Tuning a minibinder against a bacterial EndoU nuclease domain

The target is an EndoU nuclease domain-containing protein from Synechococcaceae cyanobacterium SM2_3_1, and the sequence used here may be just one domain of it. The binder is a 63-residue miniprotein with three helices. All structures and binding outcomes described here come from computation, not experiment.

Target sequence: MDFTLRDGSVEDACQLPQIESLSRNVQADIPDECRCAAAFPRGGKIQPRILDGSRRRNIGWAHIEAKHITGEDPGGDLFAPGTTRAELEQAALSLLEATRVSEPQNIRQVFEDRMVINGKRDRIRVVFLVNTCEVQTIFPVRQE

Starting binder sequence: MSIEEERRVIEELFAEIEPEDQEAFMIVLRSRYKKLRKLGERGELREVRRMLESNIRMLKQPF

Modelled complex:
């Protein structure tokens, strides 16, 4: 998870170019080593990870815990009480590792599988961001 | 709709999303550049617009 942080040159080389104009077509390619491996399995080197994030941005542990573990933020499907970060991180990263796409079609990628978490089998949905390779959220899908 | 009018619509839609989402959309477009070029200028613009509108709808979904 952290090997991209061990080489400052990789971090420096992965600065995303600023948008200049869409009317002049898409700008130069982003180097493969700067791409999310979960979205770009042929060459992406950035590994997916779950960061602290924020509730306001609806991303990361702050969001996952408030919306899908404690229920402090209403309206989310909840994991069983006692579900741990370690269990959810393993589930999310395992799901992303097992899933392959040839090219991203969306800004956010959504993957699902049936998994056992905290002794309960659920349909688990993971959403991650193509540009940063951050997991936005993970939750059990119960009412779809 | 003229090519210039469609570019203007695309730029307006693009300007309405957050900068982080703009960056993500450009990554998606760059990954599909060869396929987009094959459509010709008008086809390219129409496909970019459809992709952008689809992603704007996805961004409104609760997670």
């Amino acid at each position: 998870m952290d090997f991209t942080l061990r080489d400052g040159s990789v971090e420096d080389a992965c600065q995303l170019p600023q948008i200049e104009s869409l009317s002049r077509n898409v700008q130069a390619d982003i180097p493969d080593e700067c791409r999310c491996a979960a979205a770009f399995p042929r060459g992406g080197k950035i590994q997916p990870r779950i960061l602290d994030g924020s509730r306001r941005r609806n991303i990361g542990w702050a969001h996952i815990e408030a919306k899908h573990i404690t229920g402090e933020d209403p309206g989310g499907d909840l994991f069983a009480p006692g579900t741990t970060r370690a269990e959810l991180e393993q589930a999310a990263l395992s799901l992303l590792e097992a899933t392959r796409v040839s090219e991203p079609q969306n800004i956010r990628q959504v993957f699902e599988d049936r998994m056992v978490i905290n002794g309960k089998r659920d349909r688990i949905r993971v959403v991650f961001l193509v540009n940063t390779c951050e997991v936005q959220t993970i939750f059990p899908v119960r009412q779809e | 709709m003229s090519i210039e009018e469609e570019r203007r619509v695309i730029e307006e839609l693009f300007a309405e999303i957050e900068p982080e989402d703009q960056e993500a959309f450009m990554i998606v477009l760059r990954s599909r550049y060869k396929k987009l070029r094959k459509l010709g200028e008008r086809g390219e613009l129409r496909e970019v617009r459809r992709m952008l509108e689809s992603n704007i709808r996805m961004l409104k979904q609760p997670f």

The site consists mostly of loops. In the starting model, binder helices 1 and 2 meet the target stretch from Leu16 to Ile30, while helices 2 and 3 meet the stretch from Glu103 to Arg108. The binder's terminal Phe63 reaches a strand surface formed by target Val127, Thr137 and Phe139. Each round mutates the parent sequence, meaning the best design so far, and is judged against it.

1. F14L, R30W and F63W together sharply reduce predicted binding. In the parent, binder Phe14 rests on target Leu22, binder Arg30 hydrogen-bonds to the backbone of target Ala28, and binder Phe63 lies on the strand surface. The variant cannot be placed reliably. Either tryptophan may be too bulky, but the mutations cannot be judged separately, and none is kept.

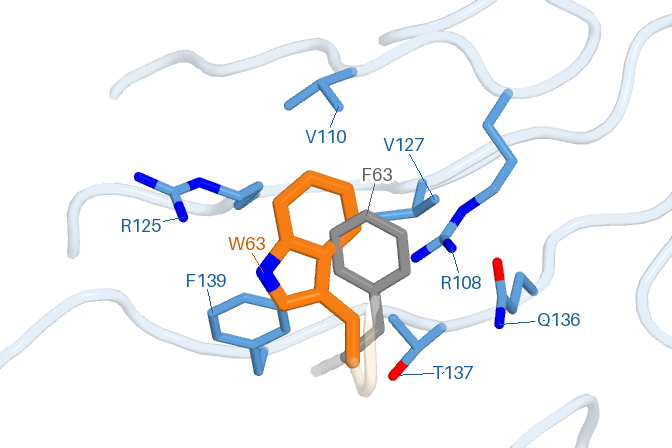
F63W near target Val127, Thr137 and Phe139, with the old side chain gray, the new one orange and target residues blue. These views use one predicted model apiece and draw its polar contacts as dashes; only those that persist from model to model count as bonds in the text.

2. With F14Y and M58T, predicted binding is improved. Binder Tyr14 keeps an aromatic ring against target Leu22. Binder Thr58 gives up methionine's packing against target Asn106, Ile107 and Arg108, and instead hydrogen-bonds to that arginine through its backbone. The binder shifts, and its Ser54 gains a hydrogen bond to target Asn106. Neither mutation can take sole credit, and both enter the parent sequence.

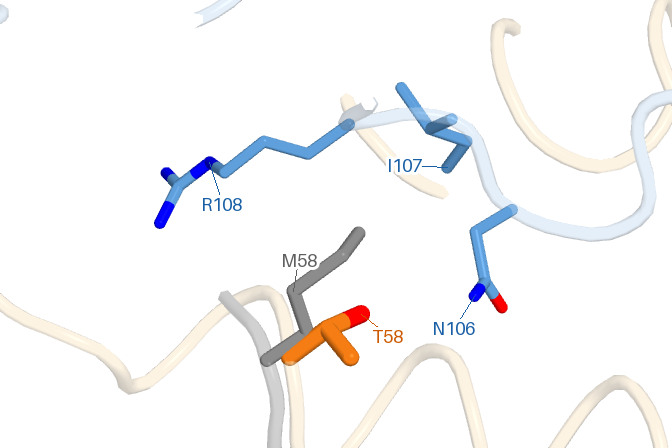
M58T beside target Asn106, Ile107 and Arg108.

3. E23F is predicted to destabilize the complex strongly. Binder Glu23 has no lasting contact in the parent, whereas phenylalanine lies against target Cys14, Gln15 and Leu16. The binder also moves, so the ring may win its contacts at the expense of the overall fit. More contact need not mean a better interface, and the glutamate stays.

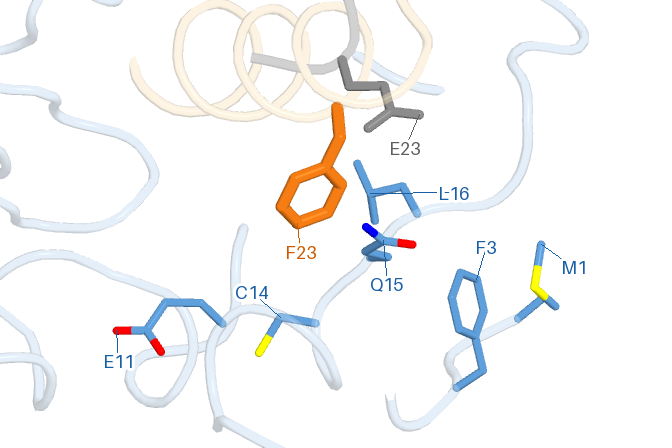
E23F with target Cys14, Gln15 and Leu16.

4. The modelled interface deteriorates badly with Y33D, N55Y and F63T, and no dependable arrangement emerges. In the parent, binder Tyr33 covers target Val26 and Gln27, binder Asn55 hydrogen-bonds along target Gln105 to Ile107, and binder Phe63 occupies the strand surface. Removing rings from packed positions while adding one against a loop could all contribute. The parent is retained.

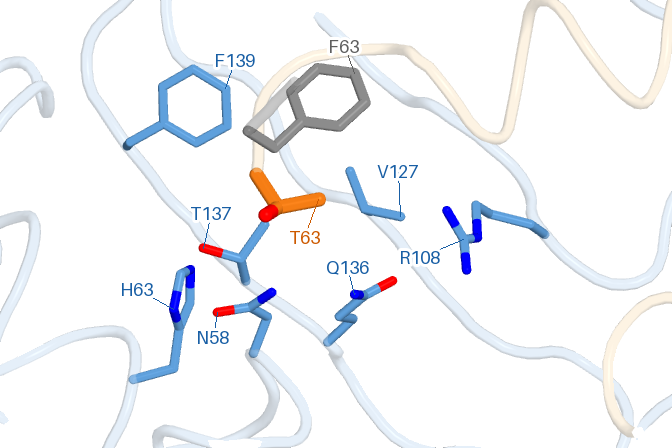
F63T among target His63, Val127, Thr137 and Phe139.

5. Y14F, S31A and R37K reduce predicted binding and are dropped. Binder Phe14 does not hold the tyrosine's contact with target Leu22, and the binder shifts. Its Ala31 touches target Phe40 as serine did, while its position 37 has no stable partner either way. This hints that tyrosine suits position 14, without isolating the effect.

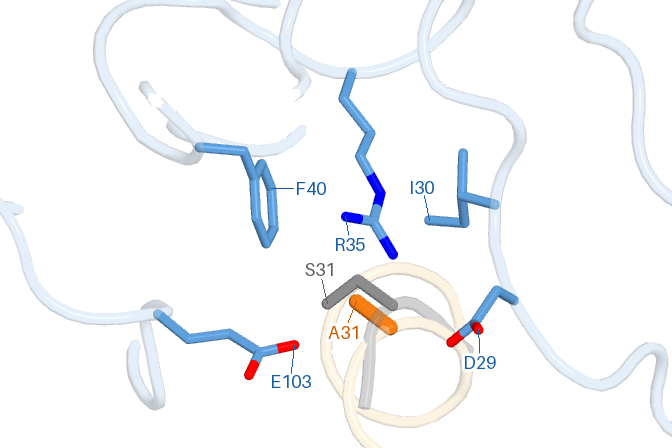
S31A near target Ile30, Arg35 and Phe40.

6. M26P with N55Y greatly reduces predicted binding, so the parent stands. Binder Met26 had packed against target Ile19 and Leu22, and binder Asn55 against target Asn106 and Ile107. The variant has no trustworthy placement. Proline lacks the backbone NH that a helix needs and may distort helix 2, while tyrosine may crowd the target loop.

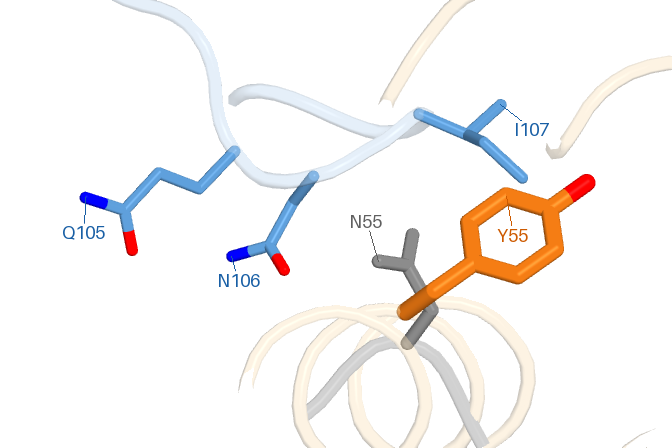
N55Y overlaid on the parent's pose, beside target Gln105, Asn106 and Ile107.

7. E44F and S54E are predicted to destabilize the complex severely, leaving the binder's position uncertain. In the parent, binder Glu44 only grazes target Ser23, but binder Ser54 hydrogen-bonds to target Asn106. A longer, charged glutamate may not fit where serine does, although this round cannot separate the mutations. The pair is rejected.

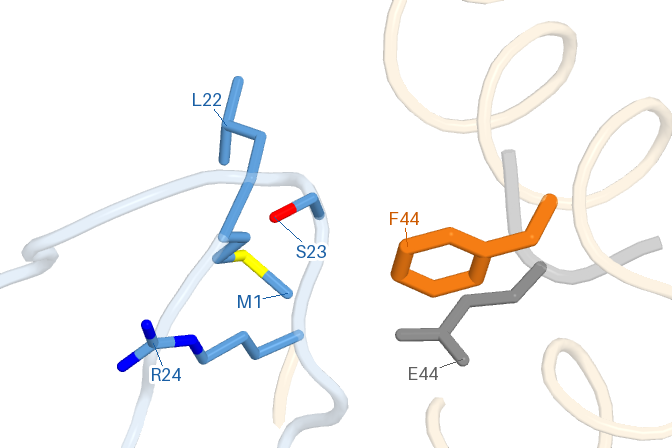
E44F near target Leu22, Ser23 and Arg24.

8. V28S alone makes the modelled interface deteriorate sharply. Binder Val28 nestles against target Gln105, Ile107 and Val130, and with serine no convincing complex is found. A small polar side chain probably cannot replace valine's branched hydrocarbon in this largely nonpolar spot. Valine stays.

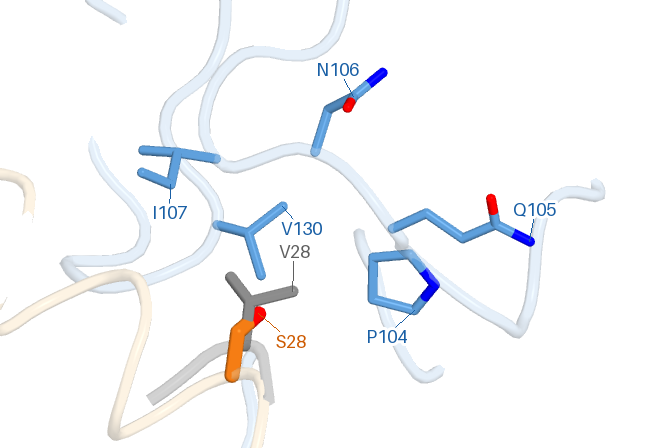
V28S overlaid on the parent's pose, with target Gln105, Ile107 and Val130.

9. With E23R, R30Y and L45D, predicted binding is heavily reduced, and the parent is kept. Of the original binder residues, only Arg30 is well engaged, touching target Leu16, Pro17, Ala28 and Ile30. A rigid ring may fit poorly there, or aspartate may unsettle helix 3, but the variant's model is too uncertain to tell.

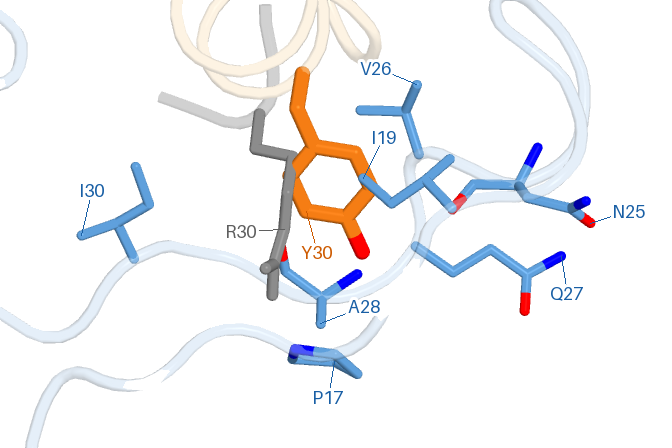
R30Y overlaid on the parent's pose, near target Pro17, Ala28 and Ile30.

10. R7Y reduces predicted binding. Binder Arg7 hydrogen-bonds to target Ser23, whereas tyrosine merely leans on it, and binder Met51 also loses touch with target Gln105. A flexible hydrogen-bond donor seems to suit this polar loop residue better than a ring does. Arginine remains.

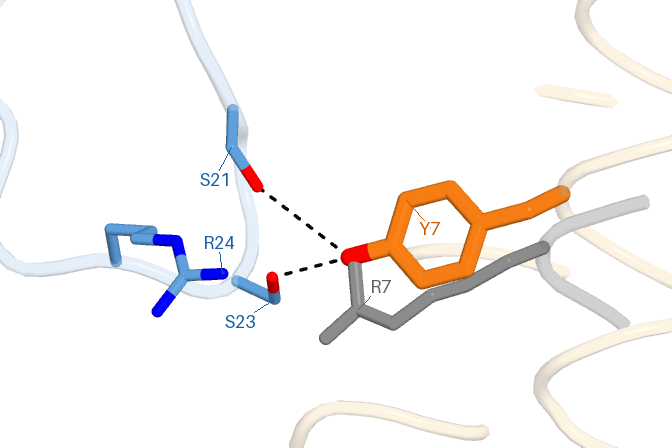
R7Y beside target Ser21, Ser23 and Arg24.

11. R30A is predicted to stabilize the complex and joins the parent sequence. Binder Ala30 keeps only the contact with target Ile30, giving up arginine's wider packing and its hydrogen bond to the backbone of target Ala28. The contacts do not explain the gain. Alanine's small size and preference for helices may help, which would fit the poor results of variants carrying tryptophan or tyrosine here.

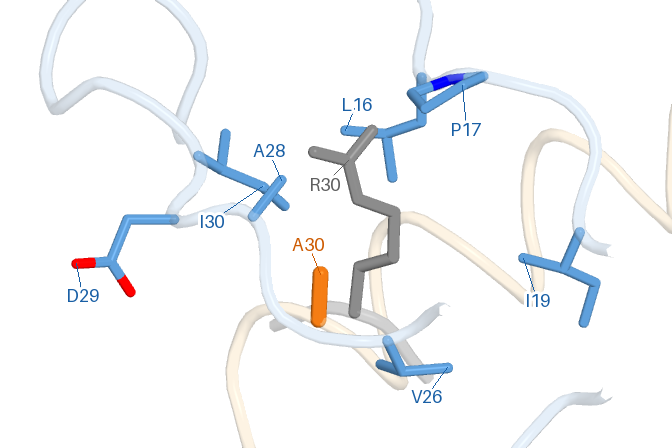
R30A with target Leu16, Pro17, Ala28 and Ile30.

12. The modelled interface improves greatly with E44F, N55A and T58M, and all three are carried forward. Binder Ala55 trades asparagine's hydrogen bonds for simple nonpolar contact with target Ile107, and binder Met58 lies along target Asn106 and Arg108. Binder Asp21 gains a salt bridge to that arginine, while binder Phe44 has no persistent partner. A smaller residue at 55 may let the target loop settle better, though no mutation is isolated. Since E44F is tolerated here, S54E becomes the likelier culprit in round 7.

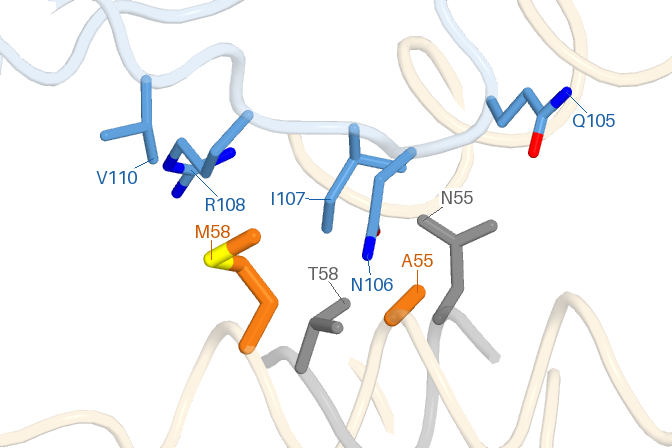
N55A and T58M beside target Asn106, Ile107 and Arg108.

13. E20R, F25I and L59M cause a steep reduction in predicted binding and are discarded. In the parent, binder Phe25 and Leu59 both press on target Ile107, and binder Glu20 sits at the fringe of target Arg57. The variant yields no reliable pose. Reshaped packing around the isoleucine and repulsion between arginines are both plausible causes.

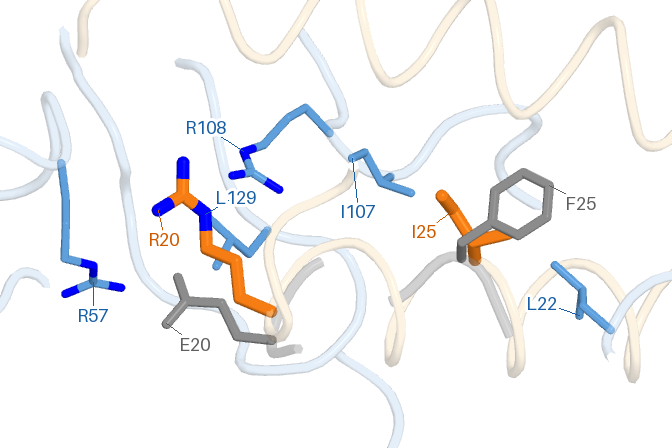
E20R and F25I overlaid on the parent's pose, with target Arg57, Ile107 and Arg108.

14. R7H, E11Y and A24N are predicted to destabilize the complex. Binder His7 loses arginine's contact with target Ser23. Yet binder Tyr11 gains packing against target Ile19 and Glu20, and binder Asn24 adds hydrogen bonds to target Asn131, so the contacts alone do not account for the decline. Polar groups must shed water to pair at an interface, and these bonds may not repay that cost. The parent sequence is unchanged.

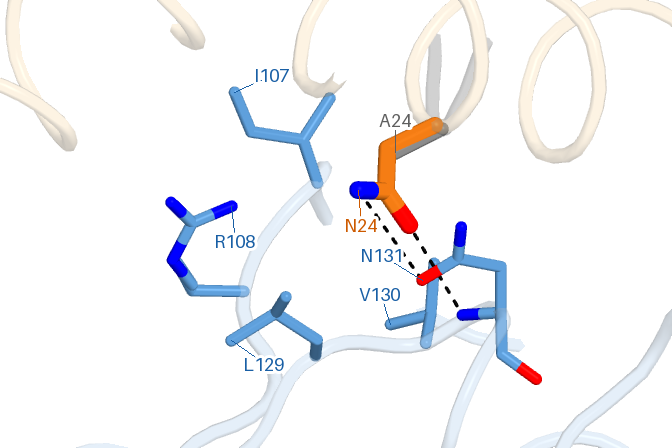
A24N near target Ile107, Val130 and Asn131.

15. With A24N, L45M and F63N, the modelled interface deteriorates drastically, and the binder finds no clear position. In the parent, binder Ala24 fits against target Ile107 and Asn131, binder Leu45 has no regular contact, and binder Phe63 covers the strand surface. Losing that ring is a plausible cause, though A24N also appears in the previous setback. None is adopted.

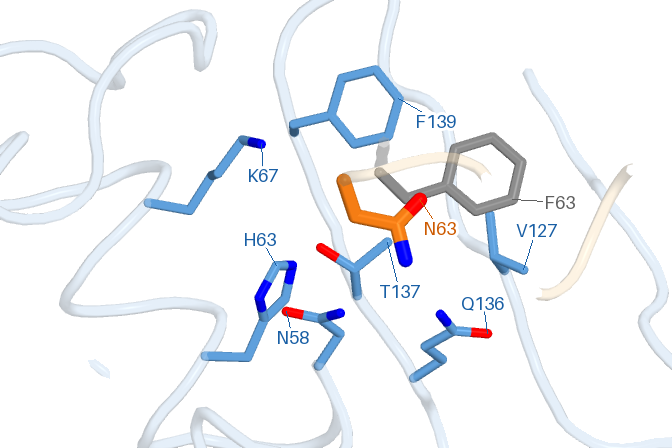
F63N overlaid on the parent's pose, near target Val127, Thr137 and Phe139.

16. R7A, D21G and Y33R greatly reduce predicted binding and are set aside. Binder Ala7 no longer holds target Ser23, and binder Gly21 loses the salt bridge to target Arg108. Binder Arg33 still meets target Val26 but loses tyrosine's contacts with target Asn25 and Gln27. The binder shifts, probably because several supports go at once, and glycine may also loosen helix 2.

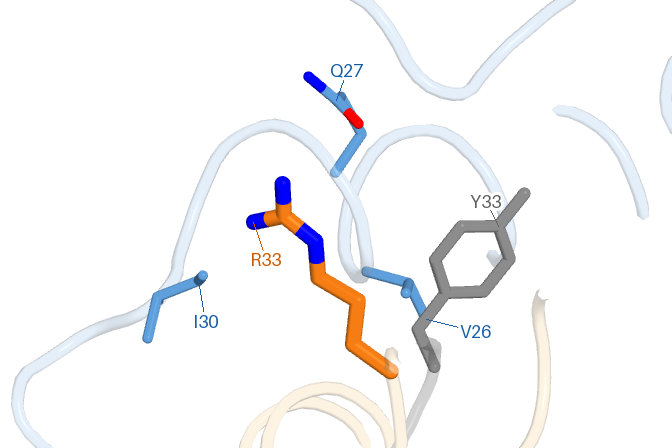
Y33R with the parent overlaid on the new pose, near target Val26, Gln27 and Ile30.

17. F25D is predicted to destabilize the complex severely. Binder Phe25 lies against target Ile107, and the aspartate variant cannot be positioned with confidence. The likely reason is that a short, charged group removes nonpolar packing and is costly to bury beside an isoleucine. Phenylalanine is retained.

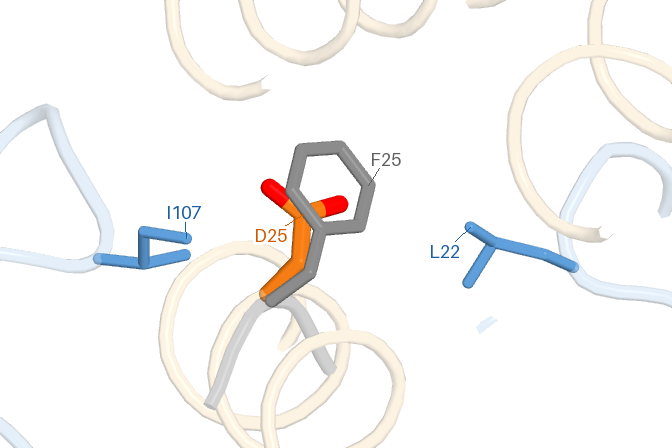
F25D overlaid on the parent's pose, with target Leu22 and Ile107.

18. M26L leaves predicted binding essentially unchanged. Binder Leu26 touches target Ile19 just as methionine does, suggesting that either nonpolar side chain serves. New contacts elsewhere, including a hydrogen bond from binder Arg32 to the backbone of target Pro104, bring no clear benefit. The parent keeps methionine.

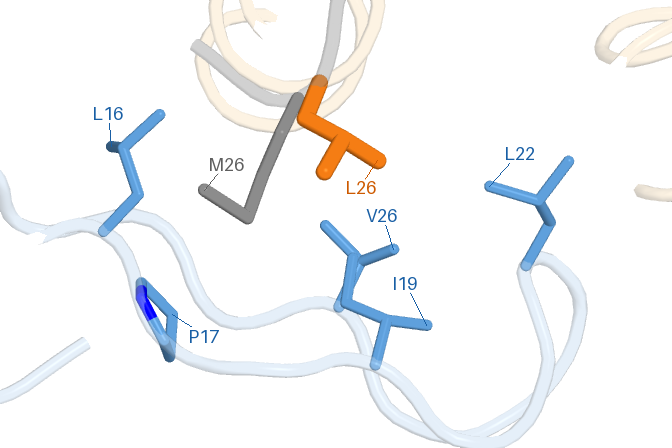
M26L among target Leu16, Ile19 and Leu22.

19. The modelled interface deteriorates with Y33Q and A55G. Binder Gln33 hydrogen-bonds to the backbone of target Val26 and Ala28, but loses tyrosine's packing on that valine and its bond to target Asn25. Binder Gly55 only brushes target Ile107, where alanine had packed. Losing the ring, the methyl group or both may outweigh the new bonds, and neither mutation is kept.

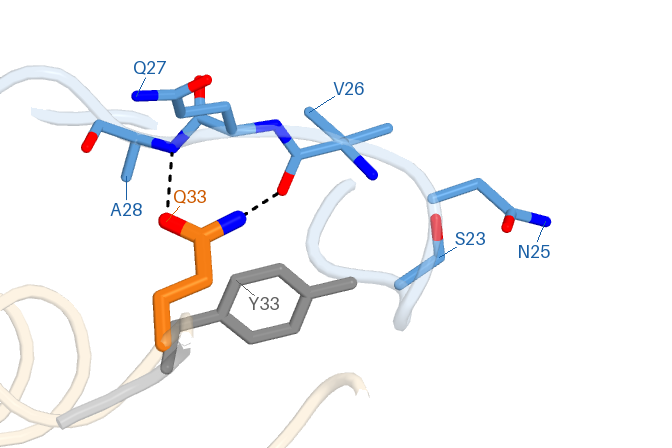
Y33Q beside target Asn25, Val26, Gln27 and Ala28.

The best design is the one from round 12, with a confidently modelled interface and predicted binding greatly improved over the start. It carries F14Y, R30A, E44F and N55A, with position 58 back at its original methionine.

Final binder sequence: MSIEEERRVIEELYAEIEPEDQEAFMIVLASRYKKLRKLGERGFLREVRRMLESAIRMLKQPF

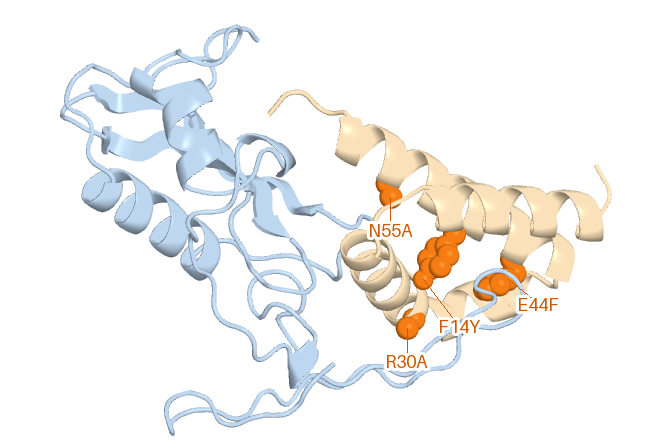
The final complex, with the target pale blue, the binder pale orange and side chains that differ from the start as orange spheres.

The predictions favor a binder that surrounds target Ile107 and its loop with nonpolar side chains, here Ala24, Phe25, Val28, Ala55 and Leu59. The evidence is clearest at binder positions 25 and 28, where a single charged or polar replacement is very damaging. Alanine is favored over arginine at 30. It also looks suitable at 55, although that position only ever changes alongside others.

Around this center, the models favor binder Tyr14 on target Leu22, methionine or leucine at binder position 26 on target Ile19, binder Tyr33 along target Asn25 to Gln27, and binder Phe63 on the strand surface. Support for these aromatic residues comes from combined mutations. Binder Ile27 packs broadly, including against target Ile30 and Phe40, but is untested. The favored polar pairings are binder Asp21 with target Arg108, binder Ser54 with target Asn106, and binder Arg7 near target Ser23.

The predictions argue against tyrosine at binder position 7 and phenylalanine at 23 and, less directly, against large rings at 30 or 55 and proline or glycine within the contacting helices. Overall, they favor a close nonpolar fit with a few well-placed polar partners over simply adding contacts.